# Redesigning a minibinder against MSS4

The target was MSS4 from Pancrustacea, a guanine nucleotide exchange factor, and the sequence used may represent just one domain.

Target sequence: MPDCSENYENEISEGHNVRSIKCKFCNSIILKPSVASFTTVQFQLPLMKQTGGTNHPETEELSLFWMVTDMLMFENVGFSNTVGNNKYLTCADCEAGPIGYYDLSSKKSYVALSRVKHC

The binder was a 91-residue miniprotein.

Starting sequence: QERRRMELELRDEENFYRAKIYRNQNGKVVVMMAVEEKGKYYPFVFPFDADNAEREVEEFREALREEVRLGDRDIEEILEFFREFLEEMAQ

Co-folded model of the target and the binder:
């Protein structure tokens, strides 16, 4: 893992994202300010690919997520094929991902803080 | 280039549908549709190609039938909004 110099403390205000959440590769807005709720859940998310495909043989465990309950609150988002009880999220504009996952049971979407930009 | 998008809202009997449709920076048509009653969400991404617009409409029809399991009446109402968006994009 990269060092822990990334500090998300300033990105969370009263449980919500202070700034826009954007794609790391194309800078398209994924979520507007205040739309998402910060949450901590443990999830094995496949390693990120720059172009297409959200199903990667290797995964990493991530715990810090922006949660969204209404898919239409996304400014852009793509889904992968269903894998188990989940679908993986991608940037719909450049197709980079996975940036998070969608839980079919709870119908909540989770965007990993480490997979996006805050600006 | 500014992102063009349309939003639609449909209510029929026990169903409530919301959709957001736009063209992404790669020129593909993105459809993010939700069926509120079941809390199911169906994002679709289509290559936009004016010469293949009818084929794209038919692919969307089949997805609505198979994945969303909508009746034909609801499907046709949603497809009219999709067609309007494709016509607007072709200009």
């Amino acid at each position: 893992m990269p060092d822990c110099s990334e500090n998300y403390e300033n990105e969370i205000s009263e449980g919500h994202n202070v700034r826009s959440i954007k794609c790391k590769f194309c800078n398209s807005i994924i979520l507007k300010p205040s739309v998402a709720s910060f949450t901590t859940v443990q999830f094995q998310l496949p390693l990120m690919k720059q172009t297409g495909g959200t199903n990667h043989p290797e995964t990493e465990e991530l715990s810090l997520f922006w949660m969204v309950t209404d898919m239409l609150m996304f400014e852009n988002v793509g889904f992968s094929n269903t894998v188990g009880n989940n679908k993986y999220l991608t940037c719909a504009d450049c197709e980079a991902g996975p940036i998070g996952y969608y839980d079919l049971s709870s119908k909540k979407s989770y965007v990993a803080l480490s997979r996006v930009k805050h600006c | 280039q500014e992102r063009r998008r349309m939003e639609l809202e449909l209510r029929d009997e026990e169903n409530f549908y919301r959709a957001k449709i736009y063209r992404n920076q790669n020129g593909k048509v993105v459809v993010m549709m939700a069926v509120e009653e079941k809390g199911k969400y169906y994002p679709f991404v289509f290559p936009f190609d004016a010469d293949n617009a009818e084929r794209e409409v038919e692919e969307f029809r089949e997805a609505l039938r198979e994945e969303v399991r909508l009746g034909d009446r609801d499907i046709e109402e949603i497809l009219e909004f999709f067609r309007e968006f494709l016509e607007e994009m072709a200009q």

The site on MSS4 comprised a short helical stretch containing M71 and L72, strand residues including V77, G78, F79 and Y102, and loops carrying D70, F74, E75, N76, A92 and D93. The binder met it mainly through its second, third and fourth strands. All structures and effects described here are unverified predictions from a model, not measurements.

Each mutant was built on, and compared with, the best design so far, called the template.

## Y41L+V45T

Y41L+V45T was predicted to strengthen binding and became the template. Both positions lay on the binder's fourth strand. Y41 had rested against target M71 and Y102; leucine kept M71, reached K107 and formed a backbone hydrogen bond with Y102. V45 had lacked a steady partner, whereas threonine, similar in shape but carrying a hydroxyl, lay against target G78 and hydrogen-bonded to the backbone of V77. Either new bond could have helped secure the strand.

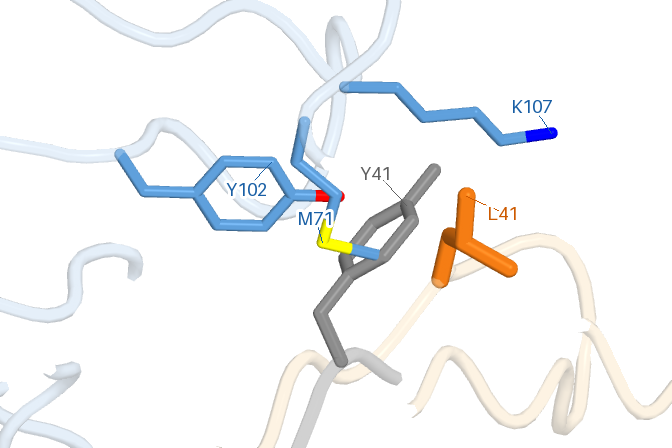
Y41L beside target M71, Y102 and K107, with the old side chain in gray, the new one in orange and target residues in blue. In every panel, a dashed line is a polar contact in that particular model; the description keeps to bonds found in a majority of the models.

## P43G+F44N

With P43G+F44N, predicted affinity fell. Binder P43, also on the fourth strand, had nestled among target M71, F79, K87 and Y102, but glycine only grazed F79. Binder F44 had made a marginal contact with F79, which asparagine lost. Removing the proline ring probably left a gap and loosened the strand, consistent with the loss of the bond from binder L41 to target Y102.

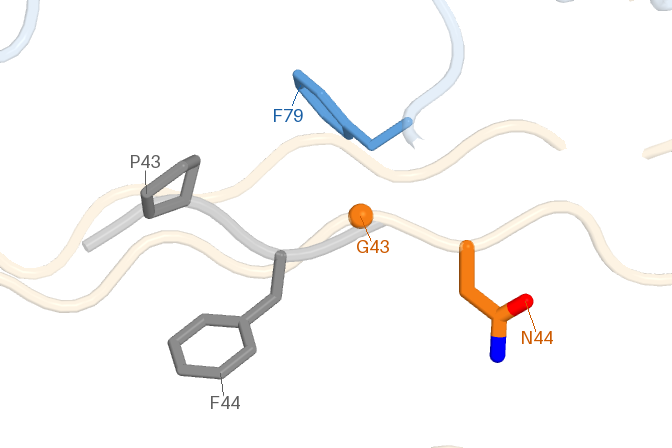
P43G+F44N near target F79.

## G39D+L41M

G39D+L41M was expected to be a far weaker binder. Replacing the loop glycine with aspartate turned a glancing contact with target K107 into a salt bridge and added contact with L104. Methionine, however, gave up leucine's links to target Y102 and K107, lying against M71, L72 and F79 as the whole binder shifted. The new charge pair apparently could not make up for that displacement.

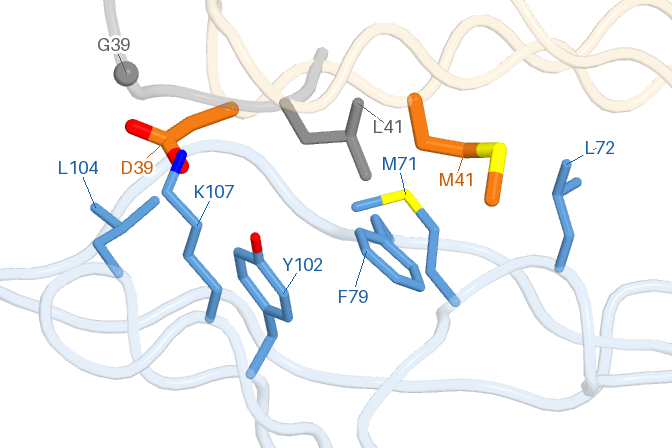
G39D+L41M with target M71, L72, F79, Y102, L104 and K107.

## Q1S+V30I+D72P

Q1S+V30I+D72P was computed to be favorable and was carried forward. On the binder's third strand, the longer isoleucine brushed target N76 and A92, where valine had made no steady contact. Binder positions 1, at the terminus, and 72, in the second helix, had no lasting partner before or after. So small a difference in contacts did not explain the gain.

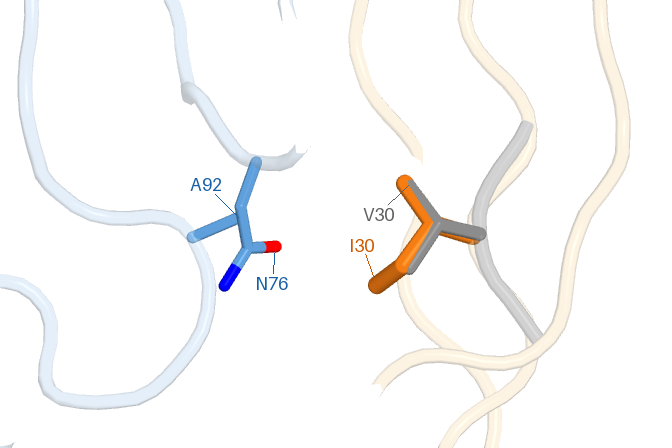
V30I near target N76 and A92.

## Y22E+L41V

Predicted affinity was essentially unchanged by Y22E+L41V, and the template stayed. Y22, on the binder's second strand, had lain against target E75 and hydrogen-bonded to its backbone; glutamate replaced these contacts with a potentially repulsive pairing of negative charges. Valine at 41 lost target M71 but retained K107 and the backbone bond to Y102. New contacts from binder M32 to target M71 and binder N26 to target S28 may have compensated.

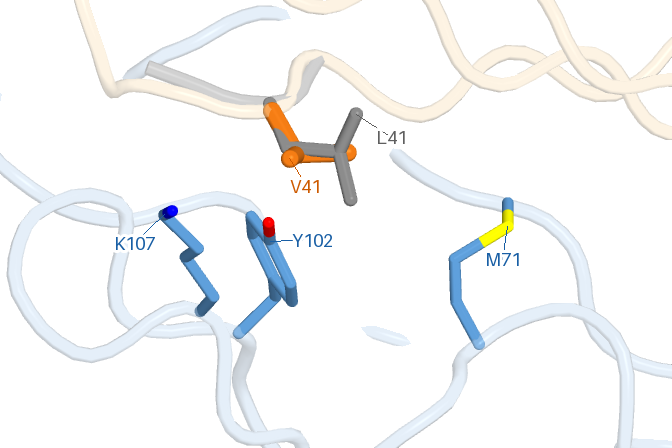
L41V with target M71, Y102 and K107.

## Y22K+P43Y

Y22K+P43Y was predicted to weaken binding severely. The model could not place this mutant reliably, so its contacts were unknown. Lysine might have seemed a good partner for target E75, but tyrosine was probably too large for the space proline had occupied between target M71, F79, K87 and Y102.

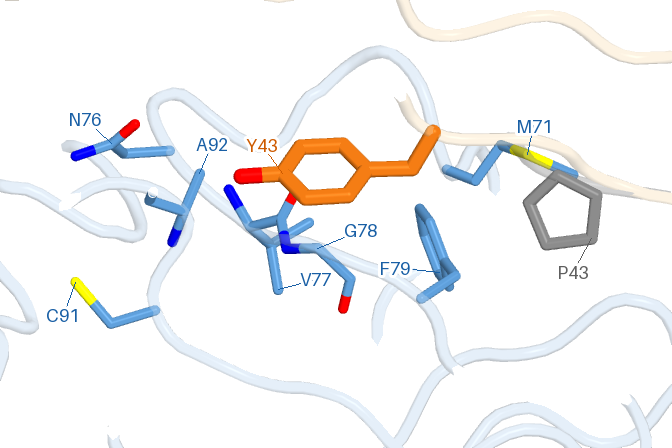
P43Y laid onto the template's pose, near target M71, V77, G78 and F79.

## G39W+K40Q

Predicted affinity fell sharply for G39W+K40Q. Binder G39 and K40, where a loop entered the fourth strand, had lightly touched target K107, with K40 also near N85 and L104. In a shifted pose, tryptophan instead met target D70 and glutamine skimmed M71, while binder Y22 lost target E75. A bulky ring in place of a flexible glycine may have been incompatible with the earlier seating.

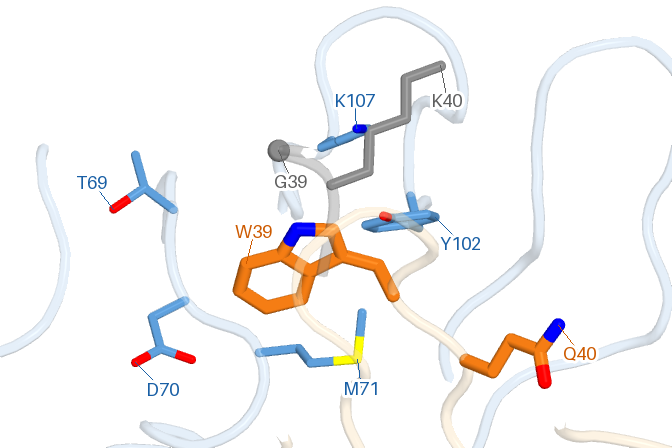
G39W+K40Q with target D70, M71, Y102 and K107.

## M32F+P43F

M32F+P43F was computed to be strongly unfavorable, and no dependable binding arrangement emerged. In the template, M32 on the binder's third strand had contacted target F74, and P43 had sat against F79 and its neighbors. Phenylalanine preserved the nonpolar character, but two rigid rings probably demanded more room than the surface offered.

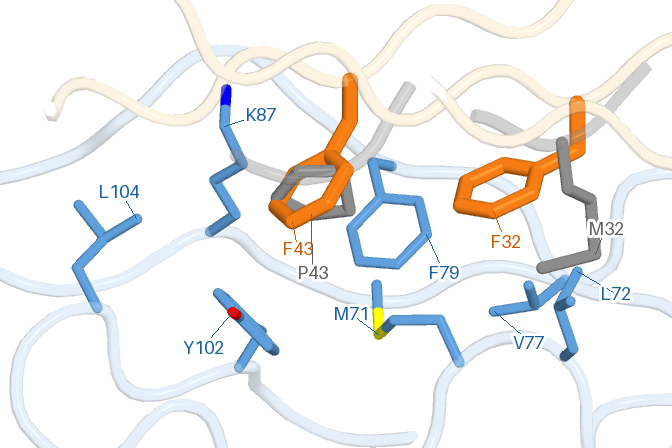
M32F+P43F near target M71, L72, V77, F79 and Y102.

## K38A+L41D

K38A+L41D was expected to reduce affinity. Neither residue at binder loop position 38 engaged the target, which made position 41 the likelier cause. Aspartate still touched target K107, but formed no salt bridge and lost both M71 and the backbone bond to Y102. A short, charged side chain seemed poorly suited to this partly nonpolar spot.

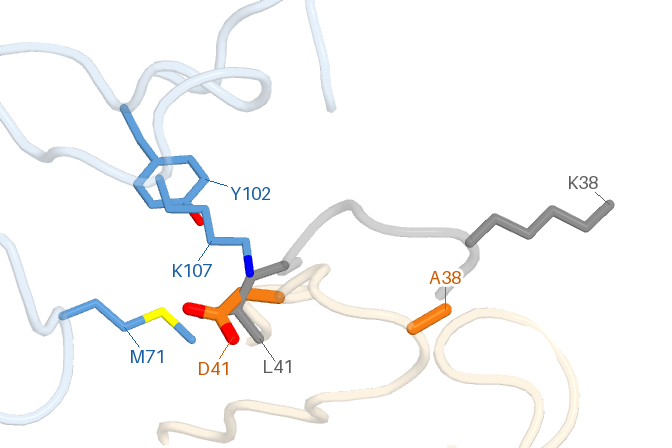
K38A+L41D, shown with target M71, Y102 and K107.

## R18Y+K20R

R18Y+K20R made little difference to predicted binding and was not kept. On the binder's second strand, tyrosine preserved contact with target L72 but gave up arginine's salt bridge to D70. Arginine at 20 kept lysine's hydrogen bond to the target L72 backbone and leaned on that residue, while losing the bond to F74. New contacts from binder K40 to target N85 and L104 may have balanced the losses.

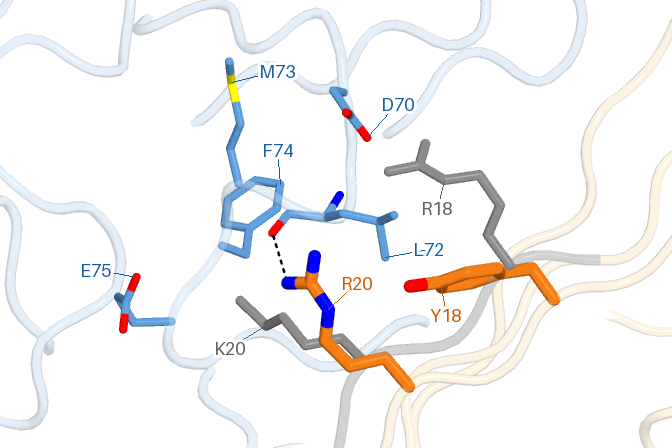
R18Y+K20R beside target D70, L72, F74 and E75.

## Y22H+P43A

Y22H+P43A was expected to be a weaker binder. Histidine reproduced tyrosine's contacts with target E75, whereas alanine retained only F79 of the proline's partners. Binder L41 also lost its hold on target Y102 and K107. As with glycine, a smaller residue at 43 appeared to unsettle the neighboring stretch of strand.

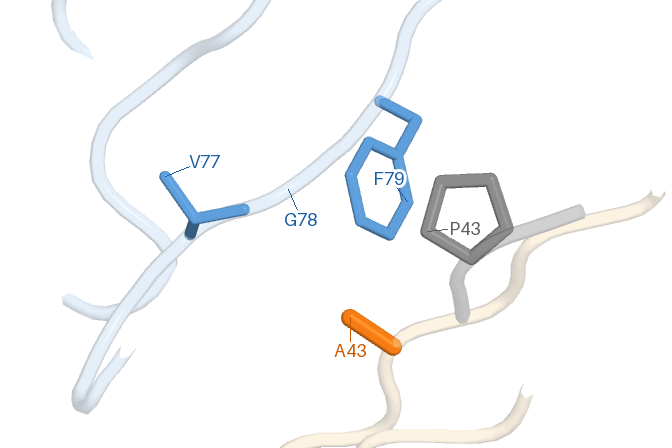
P43A near target V77, G78 and F79.

## A19L+P47T

Predicted affinity rose with A19L+P47T, which became the template. Position 19, on the binder's second strand, only grazed target L72 as either residue. Threonine at 47, on the fourth strand, came within reach of target A92, where proline had made no steady contact, and binder K28 gained a salt bridge to target D93. Replacing this proline may have let the strand settle closer, though neither change was tested alone.

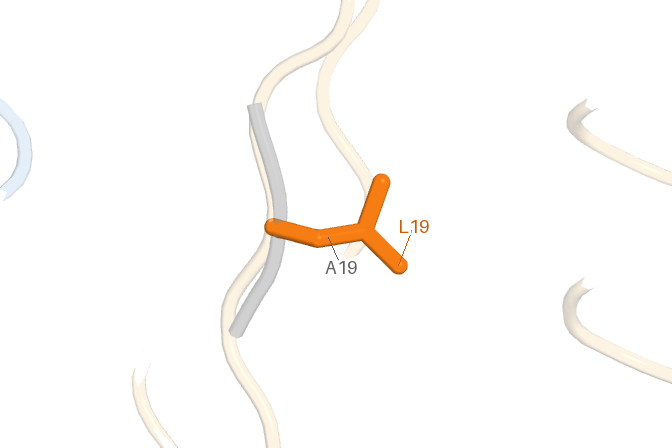
A19L, with no target residue close enough to be drawn.

## R18H+L41Q+Y42I

R18H+L41Q+Y42I was computed to be unfavorable. Histidine stayed against target L72 but lost the salt bridge to D70, and isoleucine at 42 made only weak contact with target L104, where tyrosine had rested, and with K87. Glutamine retained leucine's contacts and also touched target M71. Since the D70 bridge had been lost earlier without an overall penalty, the smaller side chain at 42 or the polarity at 41 may have mattered more.

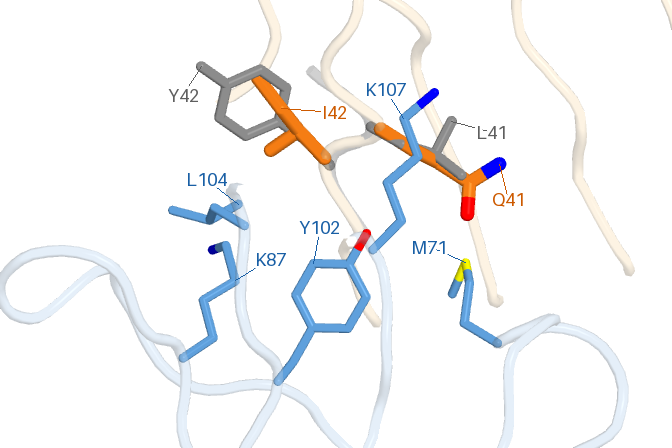
L41Q+Y42I with target M71, K87, Y102, L104 and K107.

## R5N+N24S+P43T

R5N+N24S+P43T was predicted to weaken binding greatly, leaving the binder's position uncertain. Asparagine removed a positive charge from a binder loop near target K32, while serine shortened a second-strand side chain that had hydrogen-bonded to target N76 and D93. Threonine put a branched, polar group into the proline's niche by target F79 and Y102. Either of the last two changes could have removed an anchor.

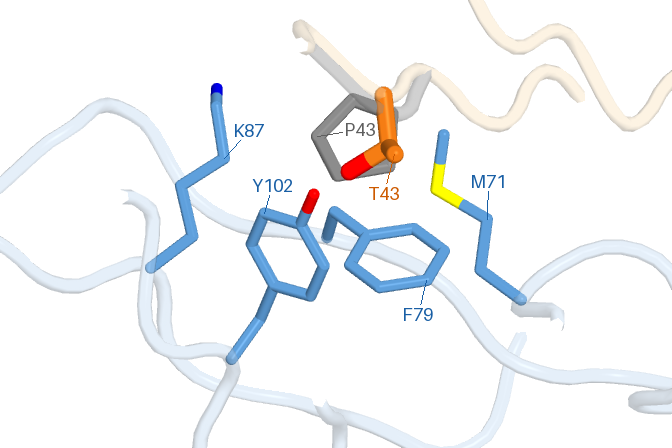
P43T laid onto the template's pose, among target M71, F79, K87 and Y102.

## Q25L+M32Y

For Q25L+M32Y, predicted affinity dropped steeply. Binder loop residue 25 traded faint contacts with target N27, S28 and I29 for a faint one with D93. Tyrosine at 32 kept target M71, exchanged F74 for F79 and hydrogen-bonded to the V77 backbone. Binder T45 lost its own bond to that residue, and binder K28 its salt bridge to target D93. The ring seemed to displace an existing interaction instead of adding to the interface.

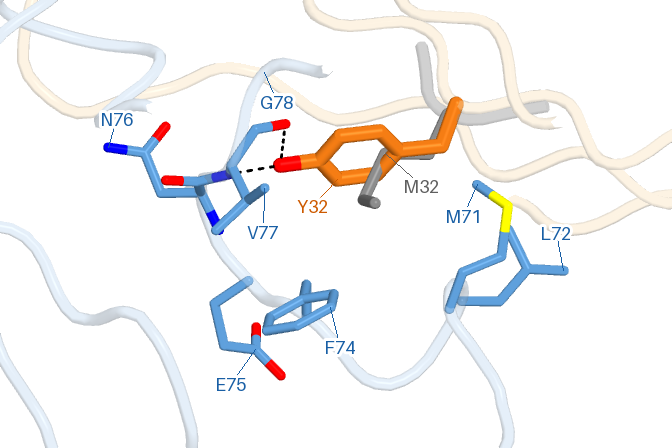
M32Y near target M71, F74, V77 and G78.

## R5E+G39A

R5E+G39A was expected to bind about as well as the template, which was retained. Glutamate removed the like-charge pairing with target K32 but found no steady partner. Alanine reduced glycine's backbone hydrogen bond with target K107 to a light touch. Both effects may have been minor, or they may have canceled.

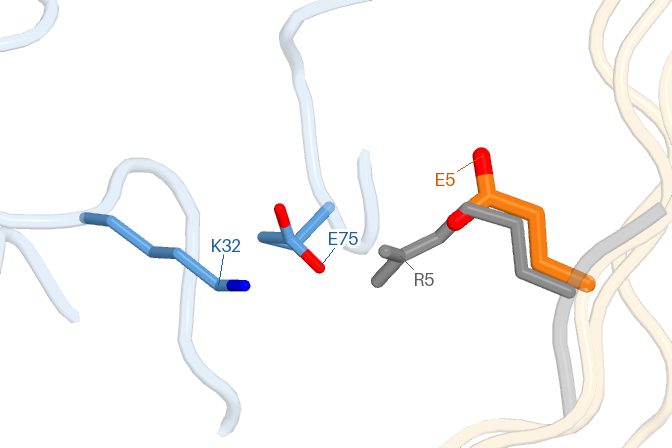
R5E near target K32 and E75.

## I30S+A34V

I30S+A34V was expected to reduce affinity substantially. Both changes lay on the binder's third strand. Serine swapped a marginal contact with target N76 for one with A92, and valine added target L72 to alanine's contact with M71. Meanwhile, binder N24 lost its hydrogen bond to target N76, and binder N26 and K28 lost theirs to D93. Isoleucine may have supported this polar network, or valine may have wedged the surfaces apart.

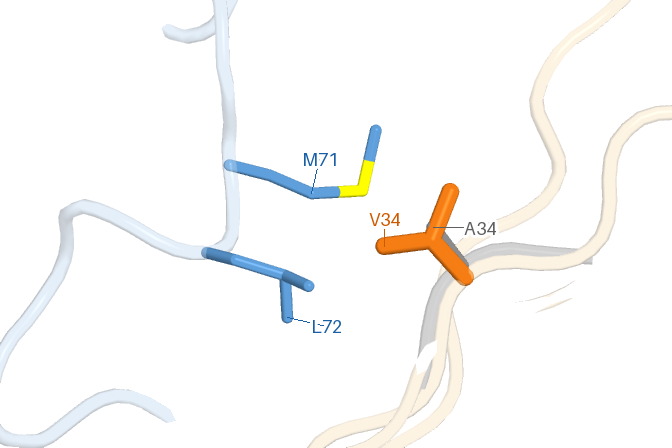
A34V against target M71 and L72.

## D49R+R69K

D49R+R69K was predicted to strengthen binding and was adopted. Neither binder loop position touched the target steadily, before or after. Elsewhere, binder A34 gained contact with target L72, and binder T47 hydrogen-bonded to the target A92 backbone. The charge reversal at 49 might have suited the acidic surface around target D93, but the contacts offered no direct explanation.

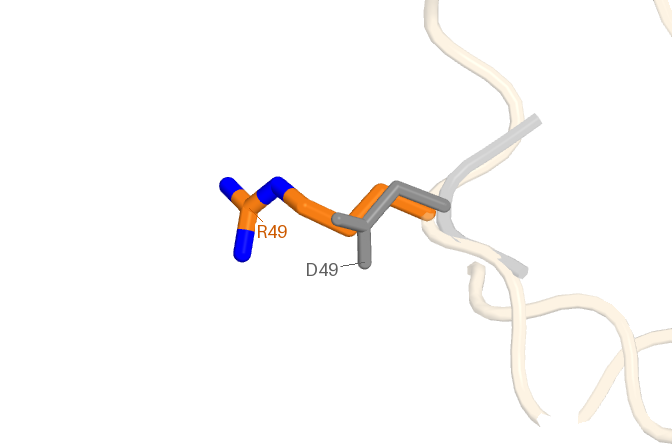
D49R, with no target residue near enough to be shown.

## The final design

This last mutant was the best overall. It carried Q1S+A19L+V30I+Y41L+V45T+P47T+D49R+R69K+D72P and was expected to be a much stronger binder than the starting design, with a confidently modelled interface.

Final sequence: SERRRMELELRDEENFYRLKIYRNQNGKVIVMMAVEEKGKLYPFTFTFRADNAEREVEEFREALREEVKLGPRDIEEILEFFREFLEEMAQ

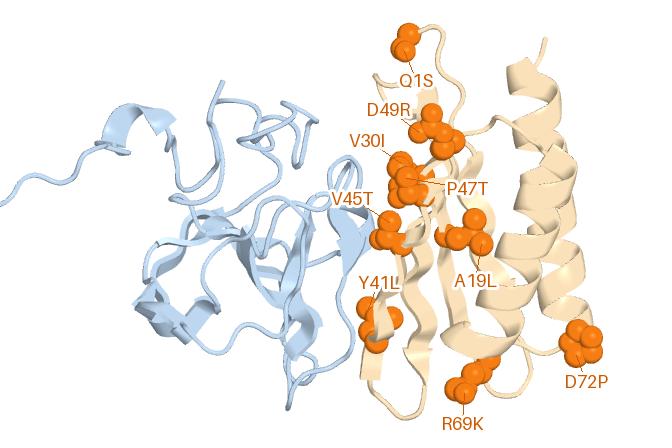
The final complex, with the target in pale blue, the binder in pale orange and side chains that differ from the start as orange spheres.

## What MSS4 wants from a binder

The predictions favored a closely seated fourth strand, with proline at binder position 43 against target M71, F79, K87 and Y102. Every mutant replacing it lost predicted affinity, most heavily those with tyrosine, phenylalanine or threonine, although each carried other changes too. Position 41 suited leucine, with valine tolerated, and a backbone bond to target Y102. Binder Y42 covered target L104, while threonines at 45 and 47 bonded to the target backbone at V77 and A92.

Beside this strand, the model favored flexible methionine at binder position 32 and alanine at 34, facing target M71, L72 and F74, with isoleucine at 30. Binder N24, N26 and K28 supplied polar partners for target D93, with N24 also reaching N76. Binder R18 and K20 complemented acidic target D70 and E75, but those positions, like 5 and 22, allowed some variation.

The changes to avoid, on these predictions, were aromatic rings at 32 or 43, aspartate at 41, residues larger than alanine at 39, and shrinking 30 while enlarging 34. An added salt bridge or hydrogen bond did not rescue mutants that disturbed the existing fit.